# Nanobody mutations against a DUF4111 domain-containing protein

The target is a DUF4111 domain-containing protein from Clostridium sp. JN-9.

Target sequence: MVTIDNATYIILNLCRVLAYVQDGLVLSKKEGGEWGLKNIHRKYQGLIKEALVCYTSDQNMIPNASLAVEYCKYMKNNIGL

Starting nanobody, numbered sequentially along the chain: QVQLVESGGGLVQAGGSLRLSCAASGATSDLFAMTWFRQAPGKEREFVAAVQWDGDSTTYLPSVKGRFTISRDNAKNTVYLQMSSLKPEDTAVYYCGGSEGLISRRADKYDYWGQGTQVTVSS

The predicted pose of the binder on its target:
């Protein structure tokens, strides 16, 4: 389960890893989220947008727990973990 | 459950233009993205352009950016590739790939494929 203490970083870092694995891109956390909004299934775009807002405003993210778990499974599957 | 059919290929002189179409049918609500790939003889499929099925995001292979334009007509469940300033190196079979999950430069990430349409650019 993604906790509120680390949700923003987990969400954005998964974008960075996927972009690297599938497309060879080396991205910052902010760039990773932006890449994710363009390349990741639309049902996760709200989650990624919230992570970007929280990251740039230095605020904790309180995500929908079931959506965050689903996102992590989706991303890990596409990364190959 | 999704069928993709490409059309619009043909023989054209260098500098010419073509518009390819990819018509989607079946369970198209499952699509996230449609992507054009191309395959020249003896080479692997190469990413050309992608568009989100119900959004505004587009991505292009750098060597075609500014010459090719991807677009969609949601009423017709069709994605287009307008090709301009064609060069002999653009000669390939062009394939439409559909993804339920993501946009990738890797062909093995796509769930659905059309049969392809031949584009031949003569010098």
């Amino acid at each position: 389960m993604v906790t509120i203490d680390n949700a923003t970083y987990i969400i954005l870092n998964l974008c960075r890893v996927l972009a690297y694995v599938q497309d060879g891109l080396v991205l910052s956390k902010k760039e990773g989220g932006e890449w994710g909004l363009k390349n990741i299934h639309r049902k996760y775009q709200g989650l990624i947008k919230e992570a970007l807002v929280c990251y740039t405003s230095d605020q904790n993210m309180i995500p929908n727990a079931s959506l965050a778990v689903e996102y992590c499974k989706y991303m890990k599957n596409n990364i190959g973990l | 459950q999704v069928q993709l059919v490409e059309s619009g290929g043909g023989l054209v002189q260098a500098g010419g233009s073509l518009r390819l179409s990819c018509a989607a049918s079946g369970a198209t609500s499952d699509l996230f993205a449609m992507t054009w790939f191309r395959q020249a003889p003896g080479k692997e499929r190469e990413f050309v352009a992608a568009v989100q099925w119900d959004g505004d995001s587009t991505t292009y292979l750098p060597s075609v950016k500014g010459r090719f334009t991807i677009s969609r007509d949601n009423a017709k469940n069709t994605v287009y590739l307008q090709m301009s300033s064609l060069k002999p190196e653009d000669t390939a079979v062009y394939y439409c790939g559909g993804s339920e999950g993501l946009i990738s430069r890797r062909a093995d990430k796509y769930d659905y494929w059309g049969q392809g349409t031949q584009v031949t650019v003569s010098s």

All structures and changes in binding described here are computed predictions, not measurements.

## Step 1: S29->D, L31->E, S57->E, I103->L

It would seem that S29->D, L31->E, S57->E and I103->L leave predicted affinity lower, with no reliable placement on the target. In the starting design, the L31 backbone hydrogen-bonds to target R42, while I103 in CDR3 lies against target N39 and bonds through its backbone to Q22 and N39. Added negative charge or the reshaped side chain at 103 could be responsible. The starting design remains the parent.

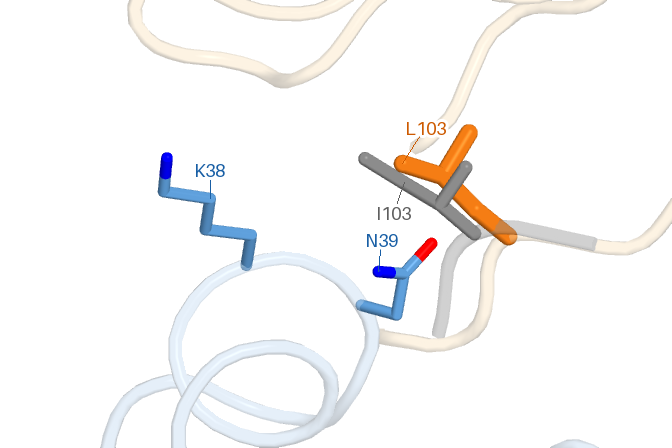
I103->L beside target K38 and N39, with the old side chain gray, the new one orange and target residues blue. In every panel, a dashed line is a polar contact in that particular model; the text goes by what most predictions agree on, which may be fewer bonds.

## Step 2: D54->N, L102->I, R105->F

The variant with D54->N, L102->I and R105->F behaves as an improved binder in the prediction. In CDR2, N54 gives up the salt bridge to target R42 and only grazes it. In CDR3, I102 keeps the leucine's contact with target N78 and also reaches hydrophobic L18. F105 preserves the backbone hydrogen bond and packing with target D23, and neighboring S104 gains a hydrogen bond to D23.

Better nonpolar packing may outweigh the lost salt bridge, though no mutation is tested alone. This variant becomes the parent.

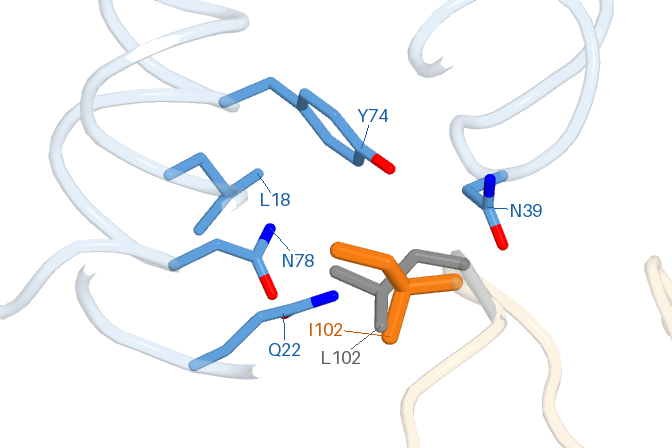
L102->I with target L18, Q22, N39, Y74 and N78.

## Step 3: S57->R, I102->V, S104->P, F105->Y

Together, S57->R, I102->V, S104->P and F105->Y are predicted to be strongly unfavorable for binding. No dependable complex emerges, so only the parent's contacts offer clues. Arginine puts a positive charge where S57 meets target K38, valine shortens the side chain reaching target L18, and proline removes the hydroxyl available to target D23.

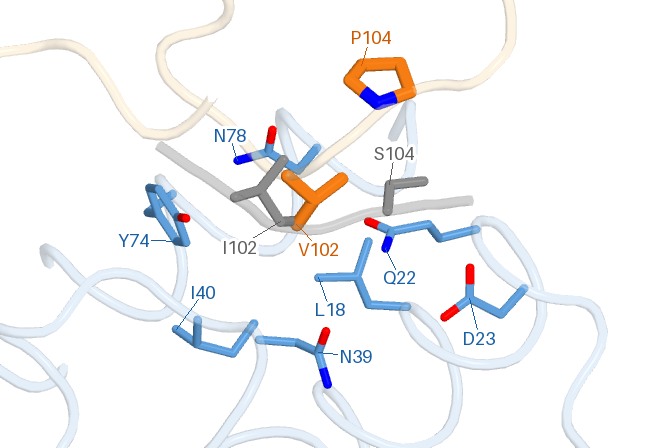
I102->V and S104->P with target L18, Q22, D23, N39, I40, Y74 and N78.

## Step 4: L31->W, F32->E, F105->N

According to the prediction, L31->W, F32->E and F105->N make the binder much worse at holding the target, and its position becomes uncertain. The parent's F32, in CDR1, rests across target N39, I40, H41 and R42, and F105 covers target D23. Replacing both rings with polar groups plausibly costs packing, though the bulk of W31 may also matter.

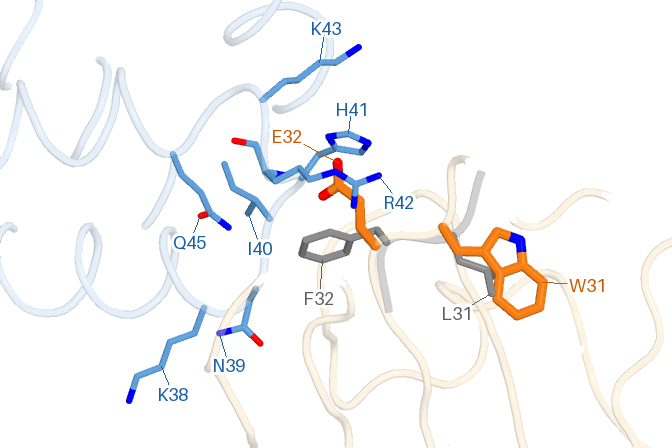
F32->E and L31->W overlaid on the parent's pose, with target K38 to K43 and Q45.

## Step 5: Q52->R, I102->T, I103->P, S104->Y

The modelled interface after Q52->R, I102->T, I103->P and S104->Y is plausibly far less stable, and no trustworthy arrangement is found. All four positions touch the target in the parent, with Q52 in CDR2 hydrogen-bonding to the backbone of target L37 and K38. Proline has no backbone NH, so it could also disrupt the main-chain bonding at 103.

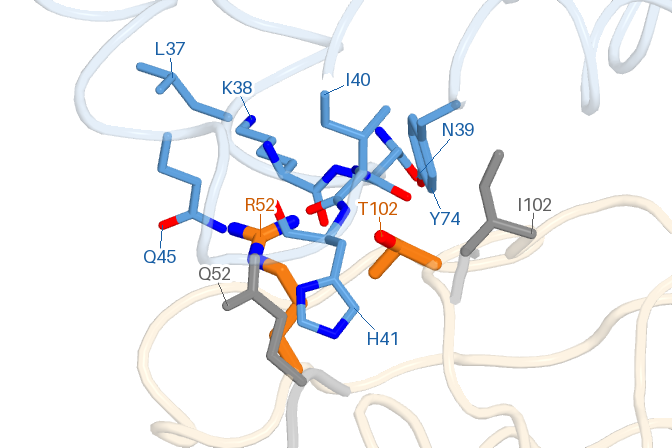
I102->T and Q52->R overlaid on the parent's pose, with target L37 to H41, Q45 and Y74.

## Step 6: S57->T, S99->V, I102->L, A107->P

It would seem that S57->T, S99->V, I102->L and A107->P leave predicted affinity much lower, without a credible docked structure. The parent's S99 and A107 make no lasting target contact, and S57 leans on target K38. Returning to leucine at 102 may forfeit target L18, but the starting design docks with that leucine, so the contacts explain this only partly.

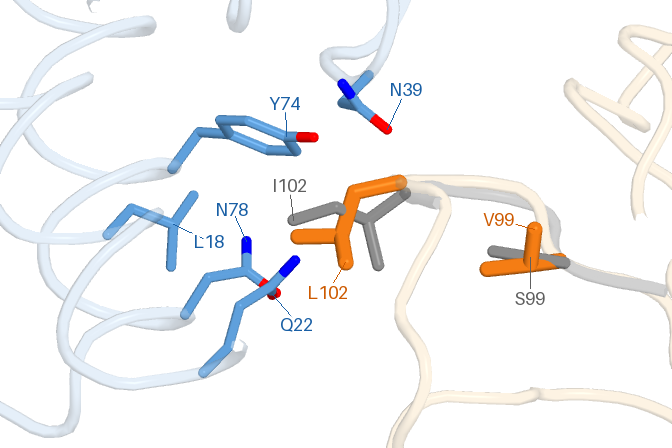
I102->L and S99->V with target L18, Q22, N39, Y74 and N78.

## Step 7: E100->L, G101->F, S104->R

The variant with E100->L, G101->F and S104->R is modelled as a badly compromised binder that cannot be placed reliably. In the parent, E100 skims target H41, the G101 backbone bonds to target Y74, and S104 bonds to target D23. Arginine could in principle pair with D23, but two large new side chains may crowd this stretch of CDR3.

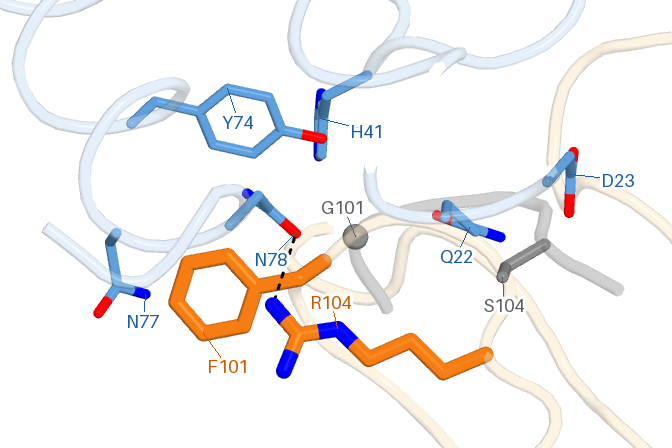
G101->F and S104->R with target Q22, D23, H41, Y74, N77 and N78.

## Step 8: I103->T

I103->T is computed to be strongly unfavorable for binding, and by itself leaves the binding geometry unresolved. Threonine keeps isoleucine's branching and could make the same backbone bonds to target Q22 and N39, but it is smaller and polar. This suggests that isoleucine's nonpolar bulk against N39 helps seat the loop.

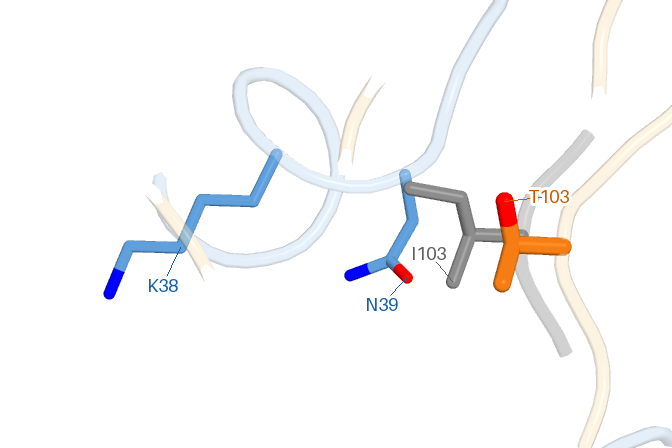
I103->T beside target K38 and N39.

## Step 9: S29->G, F32->H, T59->I

According to the prediction, S29->G, F32->H and T59->I make the binder far worse at holding the target, with no clear docking. The parent's S29 has no stable contact and T59 only brushes target N39. That makes the more polar ring at 32, facing target N39 to R42, a reasonable but unconfirmed suspect.

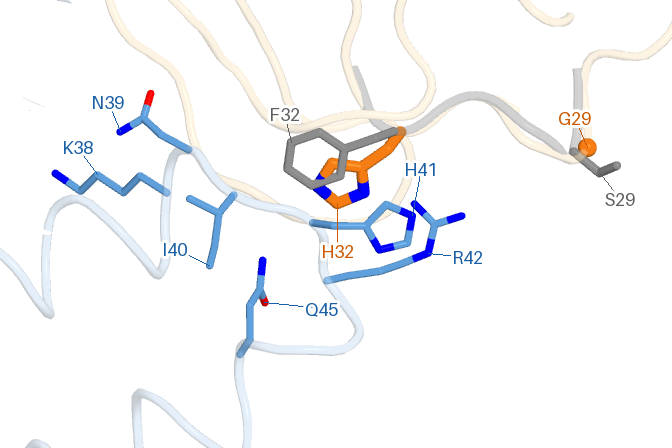
F32->H and S29->G overlaid on the parent's pose, with target K38 to R42 and Q45.

## Step 10: F32->Q, S57->N, K109->I

The computed interface after F32->Q, S57->N and K109->I is plausibly much less stable, and the binder's placement is doubtful. Position 32 again turns polar, and the S57 contact with target K38 may shift. Isoleucine also lacks the amine that lets K109 bond to the backbone of target N78. The step 2 variant remains the parent.

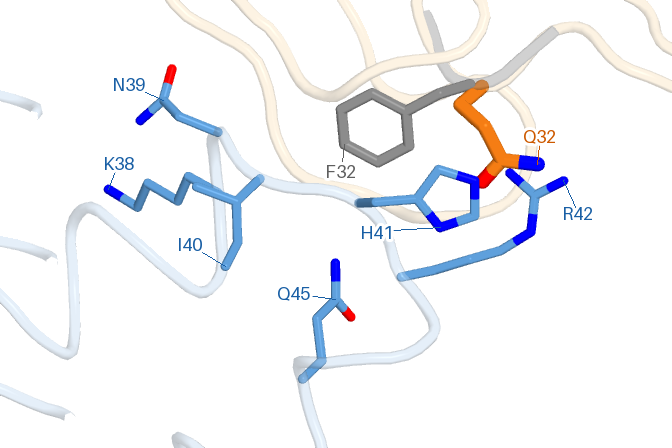
F32->Q overlaid on the parent's pose, with target K38 to R42 and Q45.

## Step 11: G101->N

It would seem that G101->N leaves predicted affinity much higher. The backbone hydrogen bond to target Y74 survives, while the new side chain settles against Y74 and hydrogen-bonds to target N78. Binder K109 also gains a hydrogen bond to N78. A compact amide appears to suit this helical surface, supplying packing and a polar partner where glycine has no side chain. This variant becomes the parent.

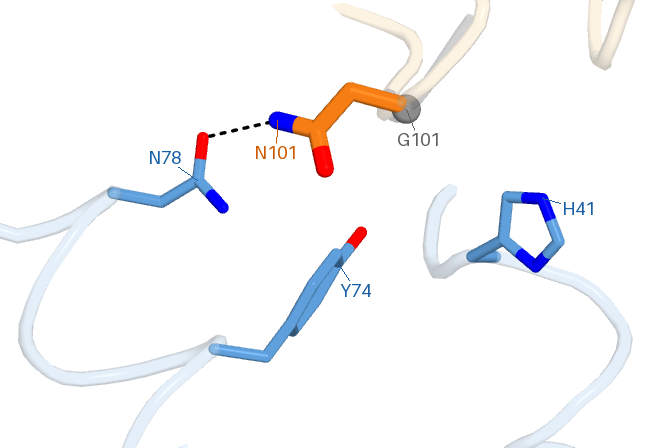
G101->N with target H41, Y74 and N78.

## Step 12: I102->N

Variant I102->N behaves as a severely compromised binder in the prediction. Asparagine forms a hydrogen bond to target Q22 but gives up isoleucine's packing against L18 and N78, and binder K109 loses its bond to N78. A new hydrogen bond apparently cannot repay the loss of nonpolar contact here, so I102 stays.

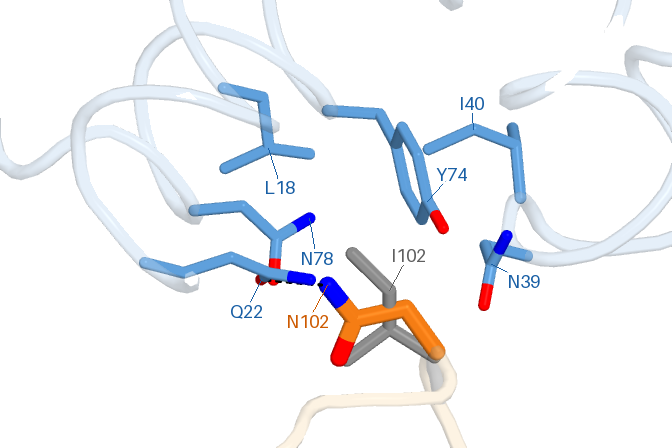
I102->N with target L18, Q22, N39, I40, Y74 and N78.

## Step 13: L31->Q

L31->Q is predicted to be unfavorable for binding. Leucine bonds to target R42 through its own backbone, whereas glutamine lies against H41 and R42 and bonds to the R42 backbone. Binder Q52 gains contact with target K38, and binder W53 with I40 and H41, but F32 comes away from target N39, I40 and H41. The rearrangement seems to cost more than it adds, and L31 is retained.

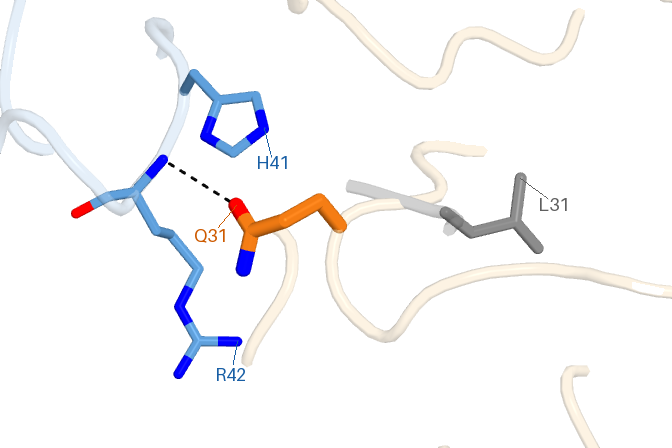
L31->Q beside target H41 and R42.

## Step 14: S57->H, N101->S, I102->N, S104->V

According to the prediction, S57->H, N101->S, I102->N and S104->V make the binder much worse at holding the target, leaving no convincing complex. I102->N is already costly alone. In addition, serine may be too short to reproduce the N101 contacts with target Y74 and N78, and valine has no hydroxyl for target D23.

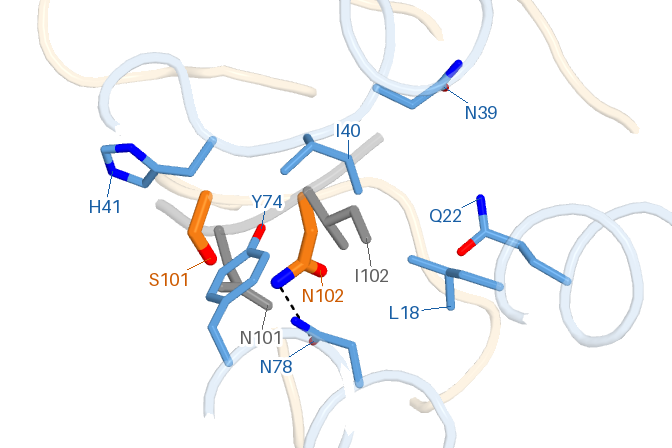
I102->N and N101->S with target L18, Q22, N39 to H41, Y74 and N78.

## Step 15: S57->N, T59->N, E100->I, I102->L

The modelled interface after S57->N, T59->N, E100->I and I102->L is plausibly far less stable. N57 sits closer against target K38, and N59, like threonine, only grazes target N39. However, position 100 loses its backbone bond to target H41, and L102 keeps N78 but misses L18. Hydrogen bonds from binder Q52 to the target L37 backbone and from K109 to target N78 also disappear. These losses probably add up, and the step 11 variant remains the parent.

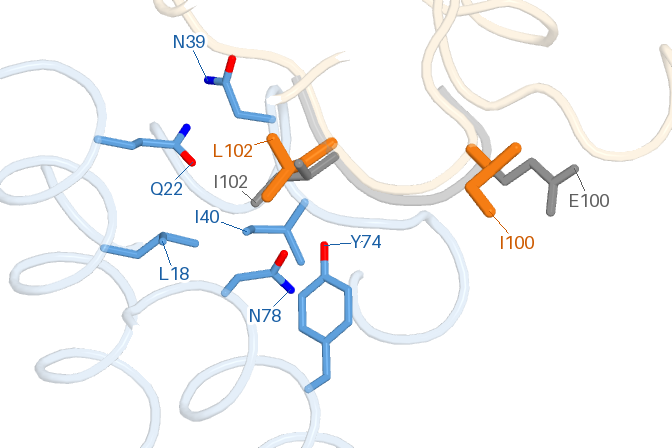
I102->L and E100->I with target L18, Q22, N39, I40, Y74 and N78.

## Step 16: F32->I, M34->V, S99->V, A107->P

It would seem that F32->I, M34->V, S99->V and A107->P leave predicted affinity higher. I32 touches only target H41, where phenylalanine spans N39 to R42, and the other mutated positions make no lasting target contact before or after. The binder's S29 backbone gains a bond to target R42, Q52 meets K38, and N54 meets R42. Meanwhile S104 loses its packing against target Q22, and K109 its bond to N78.

The contacts do not clearly explain the gain, which may come from changes in loop shape or stiffness. S99->V and A107->P also appear in step 6, so their effect evidently depends on context or is outweighed there. All four mutations enter the new parent.

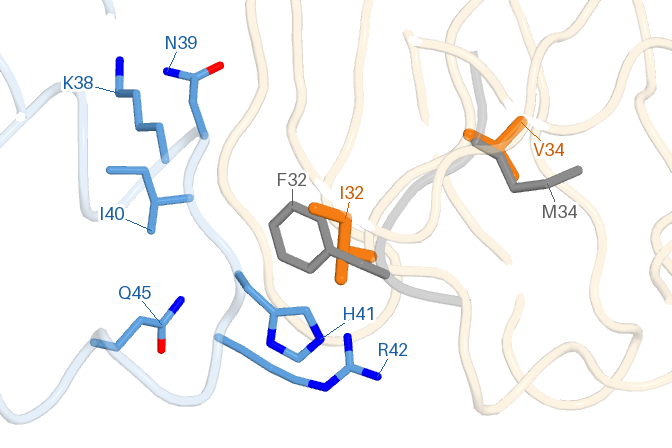
F32->I and M34->V with target K38 to R42 and Q45.

## Step 17: D30->W, E100->N, I103->Y, R106->Y

The variant with D30->W, E100->N, I103->Y and R106->Y is predicted to be a heavily compromised binder with no settled orientation. The parent's D30 and E100 only skim target R42 and H41, respectively. I103 and R106 sit directly against target N39 and Q22, where rigid tyrosine rings may fit poorly.

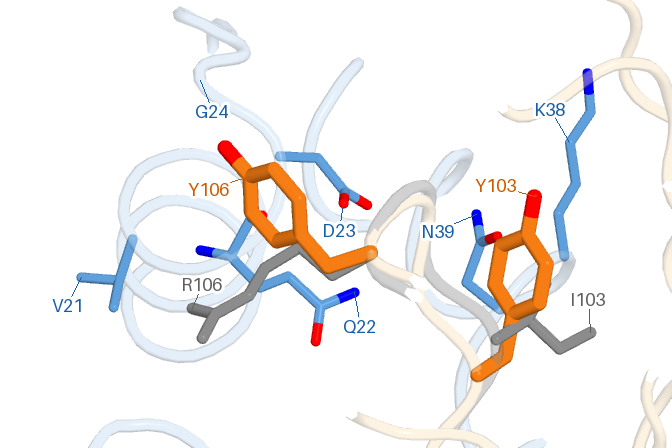
I103->Y and R106->Y overlaid on the parent's pose, with target V21 to G24, K38 and N39.

## Step 18: D30->S, I103->P, S104->Y

Together, D30->S, I103->P and S104->Y are computed to be strongly unfavorable for binding, and the complex is poorly defined. The last two mutations recur from step 5 with a similar result. They plausibly disturb the segment bonded to target Q22, N39 and D23, while D30 has little contact to lose.

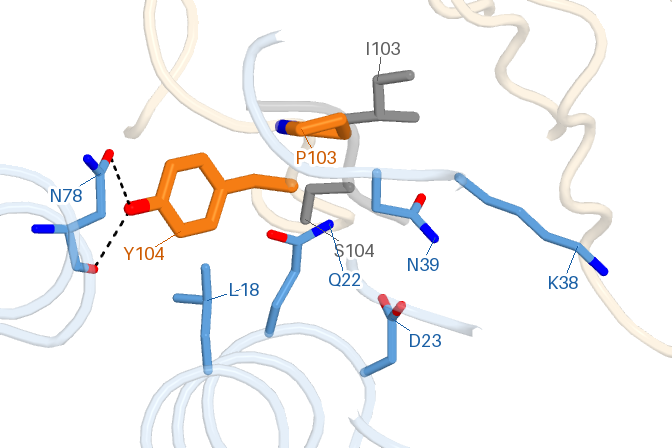
I103->P and S104->Y with target L18, Q22, D23, K38, N39 and N78.

## Step 19: Q52->Y, I103->Q, S104->D

According to the prediction, Q52->Y, I103->Q and S104->D make the binder far worse at holding the target, again without a reliable placement. Tyrosine removes the amide that bonds to the backbone of target L37 and K38, and glutamine makes position 103 polar. Aspartate at 104 may also repel target D23. None is carried forward.

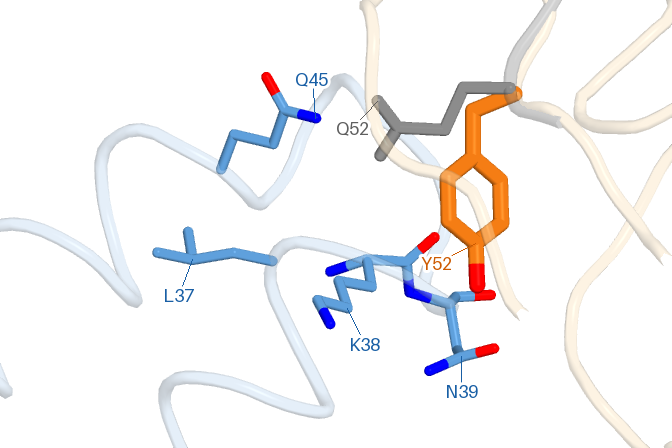
Q52->Y overlaid on the parent's pose, with target L37 to N39 and Q45.

## The resulting design

The best design overall is the step 16 variant, which carries F32->I, M34->V, D54->N, S99->V, G101->N, L102->I, R105->F and A107->P. It is predicted to bind far better than the starting nanobody, with a confidently modelled interface.

Final sequence: QVQLVESGGGLVQAGGSLRLSCAASGATSDLIAVTWFRQAPGKEREFVAAVQWNGDSTTYLPSVKGRFTISRDNAKNTVYLQMSSLKPEDTAVYYCGGVENIISFRPDKYDYWGQGTQVTVSS

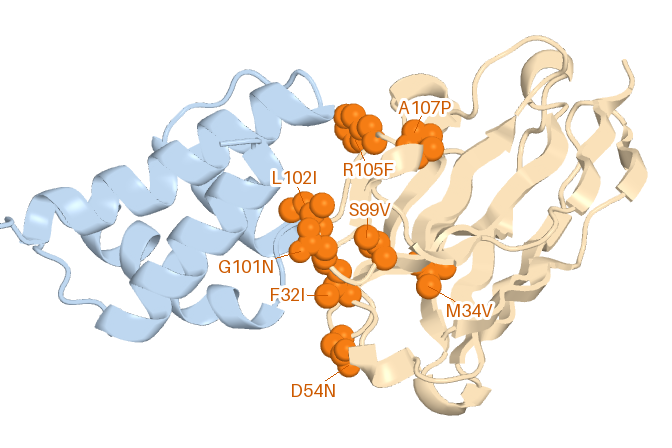
The whole final complex, with the target pale blue, the binder pale orange and side chains that differ from the start as orange spheres.

## What the target wants from a binder

The predictions favor an interface carried by binder positions 101 to 106 in CDR3. Single mutations give the firmest evidence: asparagine at 101 for target Y74 and N78, a nonpolar side chain at 102, and isoleucine at 103 against target N39. I102 reaches target L18, I40 and N78 in the final model, and the 103 backbone bonds to Q22 and N39. Less directly, the predictions support a small hydrogen-bonding serine at 104 for target D23, phenylalanine at 105 against D23 and L25, and R106 alongside Q22.

In CDR1 and CDR2, the favored design has leucine at 31 and a hydrophobic residue at 32, near target R42 and H41. The amide of Q52 engages the target backbone at L37 and K38, N54 bonds to R42, and S57 rests against K38. A salt bridge to R42 appears dispensable.

The predictions argue most clearly against polar replacements at 102 and 103 and glutamine at 31. Polar residues at 32 and replacements of Q52 or S104 also fare poorly, though only alongside other mutations. New contacts seem to help most when the existing packing survives.